# Remodelling a nanobody paratope against the tail fiber assembly protein of *Escherichia coli*

The target was the tail fiber assembly protein of *Escherichia coli*, taken as the following sequence, which may be one domain of it: MSDEVMAVYSQYPPKEKMLGTDKNGYPVWVDIPALSAKQLVAQAGQMQRELRTEAESEICWRQDAVDSGIASAEEINALAEWKKYRVLLMRVDISKAPDIEWPVKYE

The binder was a nanobody, and its starting sequence served as the first reference: QVQLAESGGGLVQPGGSLRLSCSASGGIFRLLDMGWYRQAPGKQRELVASIDNYYYSKTNYADSVKGRFTISRDNVEKRVYLEMNNLKPEDTAVYYCNARRPFSSYWGQGTQVTVSS

Backbone model:
Amino acid sequence: MSDEVMAVYSQYPPKEKMLGTDKNGYPVWVDIPALSAKQLVAQAGQMQRELRTEAESEICWRQDAVDSGIASAEEINALAEWKKYRVLLMRVDISKAPDIEWPVKYE
Amino acid sequence: QVQLAESGGGLVQPGGSLRLSCSASGGIFRLLDMGWYRQAPGKQRELVASIDNYYYSKTNYADSVKGRFTISRDNVEKRVYLEMNNLKPEDTAVYYCNARRPFSSYWGQGTQVTVSS
Repeated sequence: MSDEVMAVYSQYPPKEKMLGTDKNGYPVWVDIPALSAKQLVAQAGQMQRELRTEAESEICWRQDAVDSGIASAEEINALAEWKKYRVLLMRVDISKAPDIEWPVKYE
Repeated sequence: QVQLAESGGGLVQPGGSLRLSCSASGGIFRLLDMGWYRQAPGKQRELVASIDNYYYSKTNYADSVKGRFTISRDNVEKRVYLEMNNLKPEDTAVYYCNARRPFSSYWGQGTQVTVSS
């Protein structure tokens, strides 16, 4: 493999491409394969776990502020919204990926 | 808590190019919906471009910048970029990086872009 070929294929891949090989064994940019149904469900599961982790963190410190009697009005309102969000998040059926309605409030 | 820092602004001639960068720390970067807004003197802050979180990666652009600006994200380095090409005097503004989550919005301090002949 020439130094020029190595230099090209050592760079960032072009948008929406990944490194592959042609029928002669040389590097070539190829399209990223579509995810399988099982992979889409797994990705949705990872997303749900990360969203839950975030929500629990945001709830925890705001609940502490309320329990300590020092919460601002903004913190009290956000706590209620985060708690509702967490309930809706736990109800999401990830088996329907990629057709999932995530409980997003900022739209 | 999410903290954002912009860089890459400056003075450029009409037709020129700039690349803005925004670094993010705190939070879970993959979950952040990211965007670039701008505010010219005497005007309201307006959306320039947005990119959804890692899981969706959908982009959106203001009509005034379509075909000239490109937003992208680097989830490893936790950065968002705005590639600005064919710049015009009306693009002159302070550009702000924005990150959004449910019930929260985070802003950088802004970076000045000046397009002047």

Every structure and every verdict on binding below was computed, and none has been tested by experiment. Residues are numbered sequentially along each chain, not by an antibody scheme.

## CDR2 and CDR3 on the helical face

Within the binder, the Y55F mutation was predicted to decrease affinity for the target. In the reference, Y55 of CDR2 lay against the target's Q43, Q46 and M47 and hydrogen-bonded to its Q46 and E50. The mutated complex could not be modelled reliably enough to read new contacts. Phenylalanine keeps the ring but lacks the hydroxyl, so the loss of polar contact probably mattered. The reference was retained.

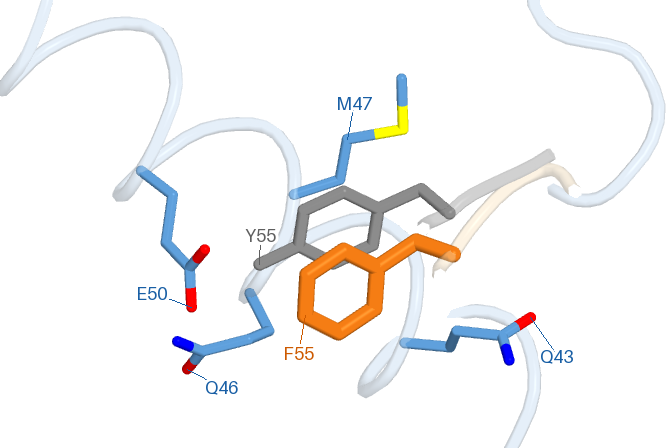
Close-up of Y55F, with the original side chain in gray, the new one in orange and target residues Q43, Q46, M47 and E50 in blue. The close-ups each come from a single predicted structure, whose polar contacts are dashed; only those that persist from model to model count as bonds in the text.

The P102V variant was not kept, since it was predicted to bind the target worse. P102, in CDR3, had rested on the target's W82 and Y106; for V102 the model offered no trustworthy placement. Valine is also nonpolar, so polarity does not explain the result, and the contacts give no further clue. The starting design remained the reference.

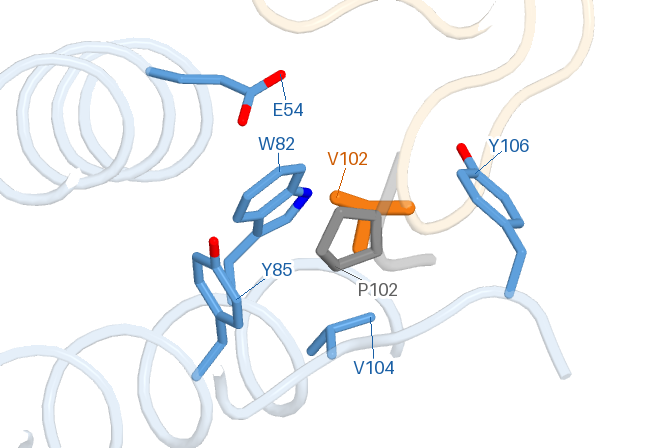
Close-up of P102V beside target residues E54, W82, Y85, V104 and Y106.

Incorporating Y56L, R101K and F103D together was predicted to reduce affinity. Y56 had touched the target's M47 and W102 and hydrogen-bonded to W102, R101 had formed a salt bridge with E54, and F103 had covered E81 and W82. None of the replacements could be placed dependably. F103D sets an acid near the target's acidic E81, a plausible liability, but the variant does not separate the three mutations. The reference stood.

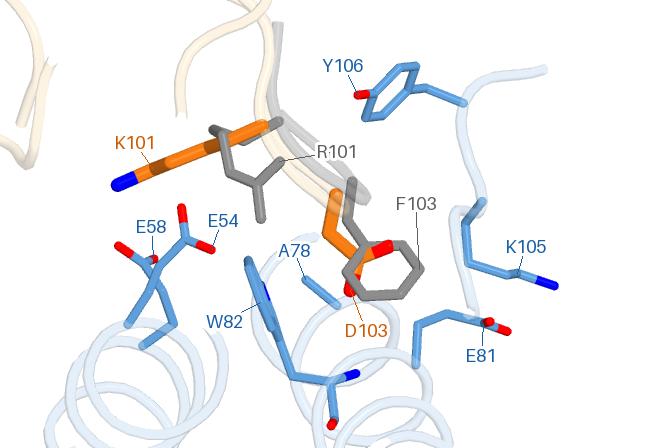
Close-up of R101K and F103D, laid onto the earlier design's pose, with target residues E54, E58, A78, E81, W82, K105 and Y106.

## CDR1 along the acidic helix

It was L31F whose consequences were examined here, and predicted binding worsened. L31, in CDR1, had nestled against the target's E50, L51 and E54. No reliable pose was obtained with F31. Phenylalanine is bulkier than leucine, and the space beside this helix may not accommodate it. The mutation was not carried forward.

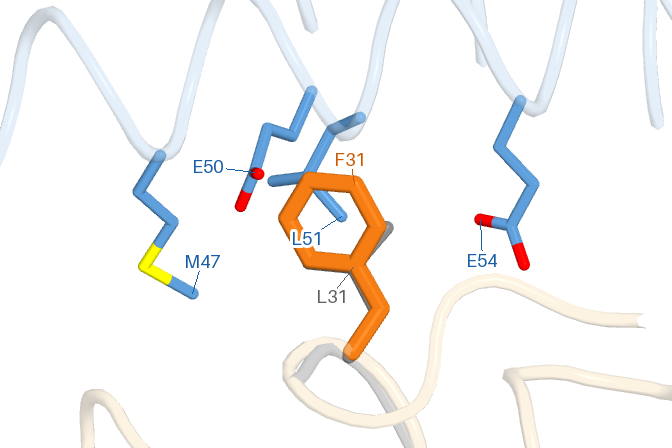
Close-up of L31F, laid onto the earlier design's pose, with target residues M47, E50, L51 and E54.

Per the model, binding after I28K moved downward relative to the reference. I28, also in CDR1, had made nonpolar contact with the target's E54. A lysine there might have been expected to pair with that glutamate, yet the model settled on no clear position for it. The inference is that opposite charge alone did not make up for the lost nonpolar side chain. The reference was unchanged.

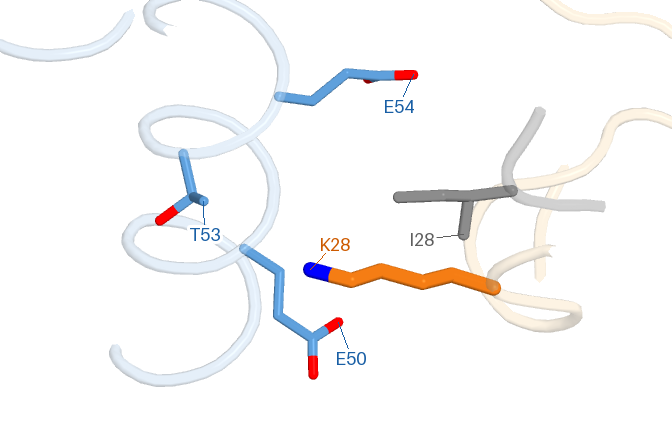
Close-up of I28K near target residues E50, T53 and E54.

## CDR3 between E54 and W82

Our calculations indicated that R101G disfavored complex formation with the target. R101 had lain along the target's E54 and formed a salt bridge with it. Glycine has no side chain with which to do either, which probably accounts for the loss, although the variant's own interface could not be modelled with confidence. R101 stayed in the reference.

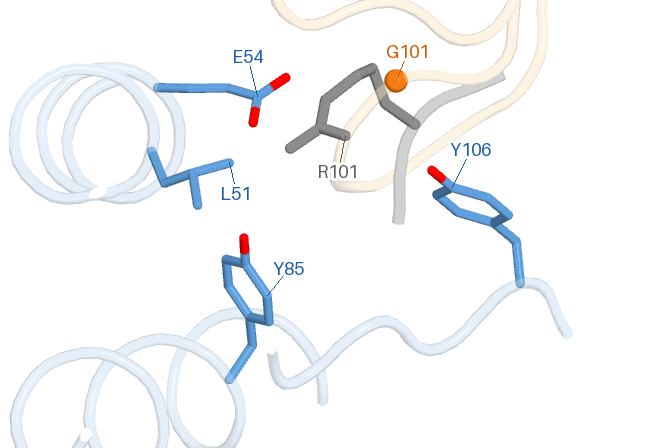
Close-up of R101G, laid onto the earlier design's pose, with target residues L51, E54, Y85 and Y106.

Within the binder, the combined L31I, Y54F and P102V change was predicted to increase affinity for the target, and this variant became the new reference. I31 kept contact with the target's L51 and E54 but no longer reached E50, against which the binder's R30 now lay. V102 still met W82 and exchanged Y106 for Y85, while D33 gave up its packing against Y106. F54, like Y54 before it, had no steady contact with the target.

P102V had been predicted to weaken the starting design when made alone, so its acceptance here depended on its companions. Which of them was responsible cannot be told from this variant.

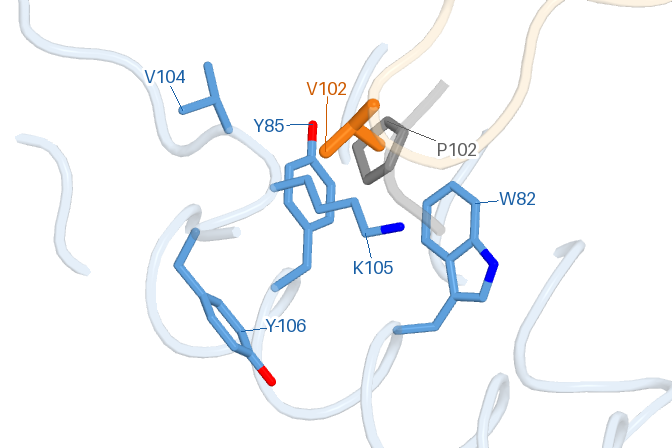
Close-up of P102V in the combined variant, with target residues W82, Y85, V104, K105 and Y106.

## The CDR2 turn

The D52G variant was a keeper, predicted to bind the target better, and it replaced the reference. Neither D52 nor G52 had a steady contact with the target, so direct contacts do not explain the gain. Removing a negative charge from a binder that faces several target glutamates may have helped, but this is only an inference.

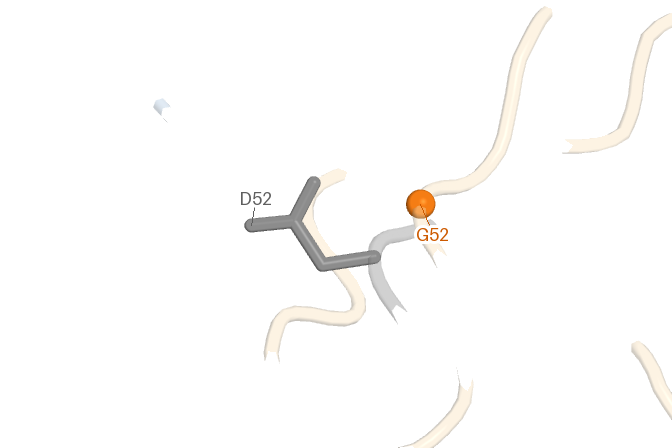
Close-up of D52G, where no target residue is close enough to be drawn.

Incorporating N53K was predicted to reduce affinity sharply. In the new reference, N53 made only light contact with the target's M47 and Y106. The lysine could not be placed reliably. It is longer than asparagine and carries a charge, which may suit the neighbourhood of M47 poorly. N53 was kept.

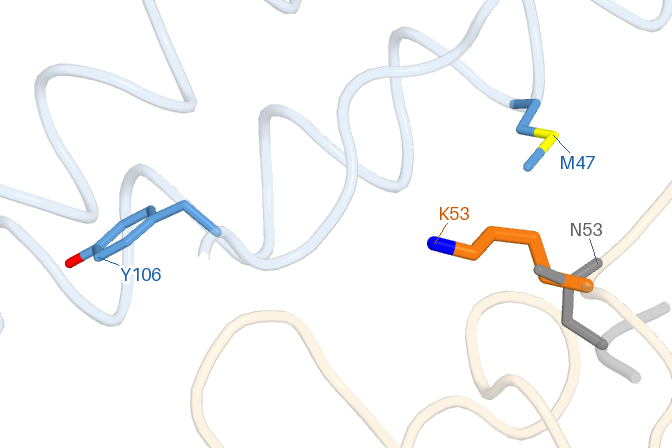
Close-up of N53K near target residues M47 and Y106.

## Mutations spread across the loops

It was F54M, Y56R and R101Q, made together, whose consequences were computed here, and predicted binding worsened greatly. F54 had only grazed the target's Q43. Y56 had lain against M47, W102 and Y106 with a hydrogen bond to W102, and R101 had held E54 through a salt bridge and Y85 through a hydrogen bond. No dependable contacts could be assigned afterwards. Glutamine is uncharged and cannot replace the salt bridge, but the share of each mutation in the loss remains unknown. The reference was not altered.

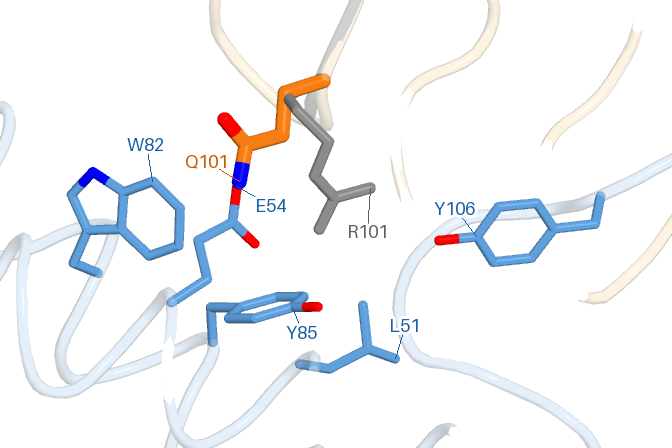
Close-up of R101Q, laid onto the earlier design's pose, with target residues L51, E54, W82, Y85 and Y106.

Per the model, binding after I28N, R30Y and Y55N moved far downward relative to the reference. I28 had touched the target's E50, T53 and E54; R30 had formed a salt bridge with E50; and Y55 had kept its contacts with Q43, Q46 and M47 and its hydrogen bonds to Q46 and E50. The model gave no secure position for any replacement. R30Y removed a positive charge facing E50, a likely cost, though one that cannot be isolated from the others. The variant was set aside.

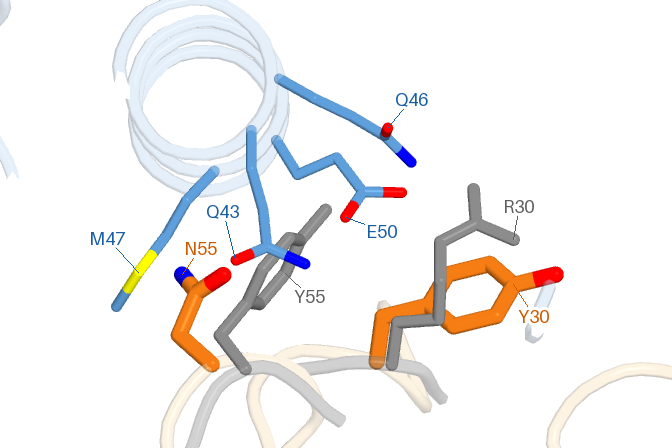
Close-up of Y55N and R30Y, laid onto the earlier design's pose, with target residues Q43, Q46, M47 and E50.

Our calculations indicated that I28K, Y55S and R101H together strongly disfavored complex formation with the target. The mutations fell on the nonpolar contact with E50, T53 and E54, on the tyrosine over Q43, Q46 and M47, and on the arginine paired with E54. None of the new side chains was placed with confidence. Serine retains a hydroxyl but has no aromatic ring, which may have contributed; the combination does not show how much. The reference continued unchanged.

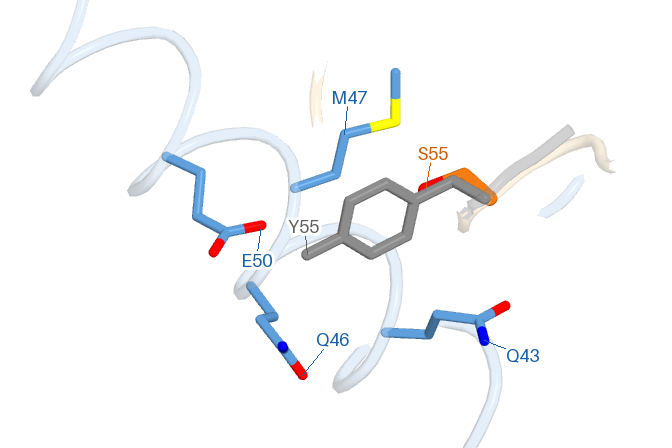
Close-up of Y55S, laid onto the earlier design's pose, with target residues Q43, Q46, M47 and E50.

## Y55 and R101 examined singly

Within the binder, the Y55A mutation was predicted to decrease affinity for the target by a wide margin. Here the tyrosine was changed alone. Alanine has neither the ring that covered the target's Q43, Q46 and M47 nor the hydroxyl needed for hydrogen bonds to Q46 and E50, a loss that plausibly explains the result. No reliable pose was available to check it, and Y55 was retained.

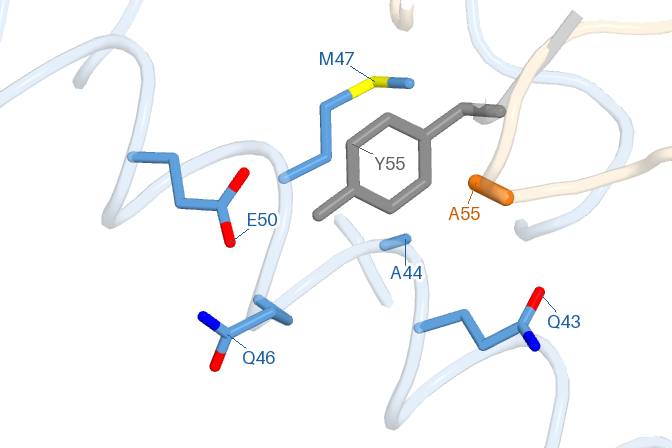
Close-up of Y55A, with target residues Q43, A44, Q46, M47 and E50.

The Y55I variant was dropped, as it was predicted to bind the target far worse. Isoleucine restores nonpolar bulk at this position but is neither aromatic nor able to hydrogen-bond through its side chain. Bulk alone therefore seems insufficient beside the target's Q46 and E50, although the new arrangement could not be resolved. The reference kept its tyrosine.

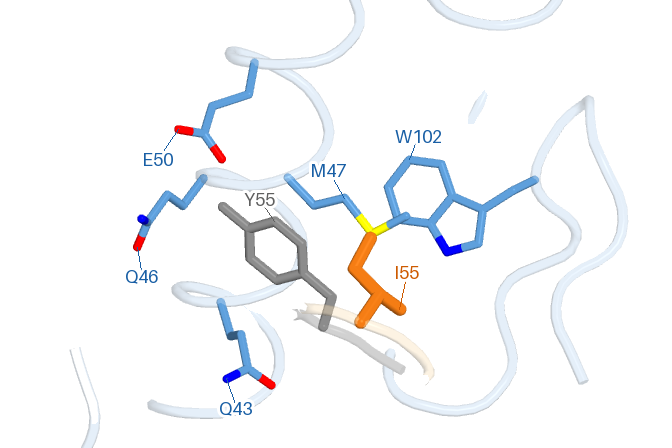
Close-up of Y55I, laid onto the earlier design's pose, with target residues Q43, Q46, M47, E50 and W102.

Incorporating R101E was predicted to reduce affinity greatly. The mutation reversed the charge facing the target's E54, where R101 had formed its salt bridge, and also removed the arginine that hydrogen-bonded to Y85. Repulsion between like charges is the probable cause, though no trustworthy pose shows where E101 would go. R101 was kept.

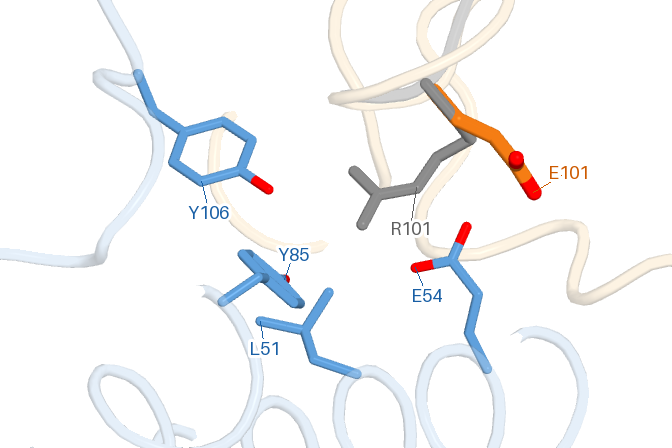
Close-up of R101E, laid onto the earlier design's pose, with target residues L51, E54, Y85 and Y106.

It was Y55F, now made on the improved reference, whose consequences were computed again, and predicted binding worsened greatly. This time the contacts could be read. F55 still lay against the target's Q43, Q46, M47 and E50, and its backbone hydrogen-bonded to Q43, but the hydrogen bonds to Q46 and E50 were gone. The pose shifted: the binder's I28 lost contact with E50, and Y56 lost its hydrogen bond to W102. The ring alone thus appears not to suffice without the hydroxyl. The mutation was rejected.

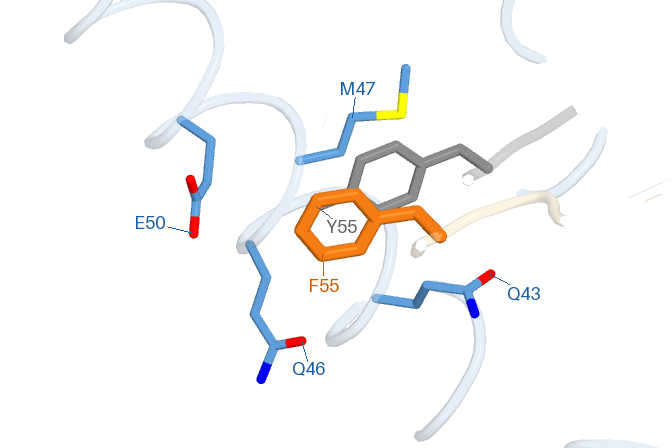
Close-up of Y55F on the improved reference, with target residues Q43, Q46, M47 and E50.

## Residue 54 and the E107 loop

Per the model, binding after F54Y moved upward relative to the reference, and the variant was adopted. The mutation restored the tyrosine of the starting sequence. Y54 itself, like F54, only brushed the target's Q43. The visible changes were in its neighbours: Y56 now reached the target's E107, and K58 lay against E107 and formed a salt bridge with it. That added charge pairing may underlie the gain, but the contacts do not show how residue 54 brought it about.

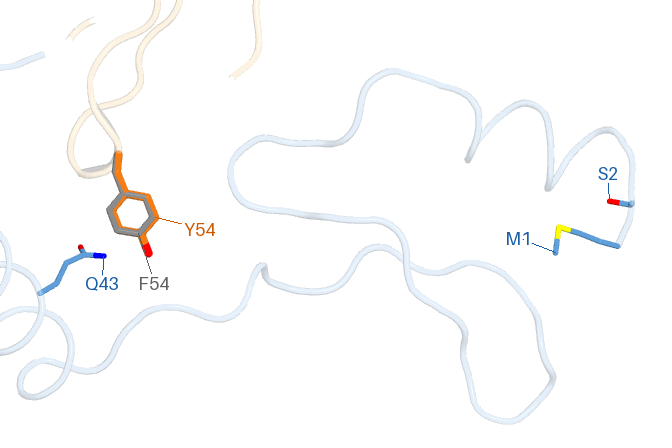
Close-up of F54Y, with target residues M1, S2 and Q43.

The best design overall was this last variant, which differs from the starting sequence by L31I, D52G and P102V and was predicted to bind far better than it: QVQLAESGGGLVQPGGSLRLSCSASGGIFRILDMGWYRQAPGKQRELVASIGNYYYSKTNYADSVKGRFTISRDNVEKRVYLEMNNLKPEDTAVYYCNARRVFSSYWGQGTQVTVSS

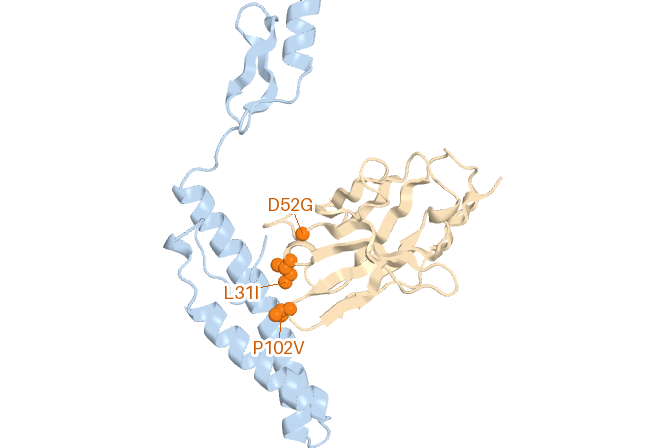
The whole final complex, with the target in pale blue, the binder in pale orange and the side chains that differ from the start as orange spheres.

## What this target wants from a binder

The predictions favor a binder that matches the target's acidic helix with positive charge and covers its nonpolar and aromatic patches with well-fitted side chains.

Position 55 is the most thoroughly tested. It favors tyrosine, whose ring covers the target's Q43, Q46 and M47 while hydrogen bonds reach Q46 and E50. Phenylalanine, alanine and isoleucine were each predicted to be worse alone; asparagine and serine appeared only in failing combinations.

Position 101 favors arginine opposite the target's E54. Glycine and glutamate failed singly, while lysine, glutamine and histidine were tried only alongside other mutations. R30 and K58 are modelled in salt bridges with E50 and E107, but R30 was changed only within a combination and K58 never.

Along the same helix, position 28 favors nonpolar isoleucine over lysine, despite the nearby glutamates. Position 31 accepted isoleucine as part of a successful combination, whereas the bulkier phenylalanine failed alone.

Y56 and F103 cover the target's M47, W102 and W82 region, and their aromatic side chains seem worth keeping, although they were altered only in combinations. Valine at 102 depended on context: unfavorable alone in the starting design, accepted with L31I and Y54F.

In the CDR2 turn, glycine at 52 and tyrosine at 54 were favored in their respective backgrounds without strong contacts of their own, while lysine at 53 was strongly disfavored. The clearest things to avoid are an acid facing E54, the loss of the Y55 hydroxyl, and the assumption that any positive charge near a glutamate will help.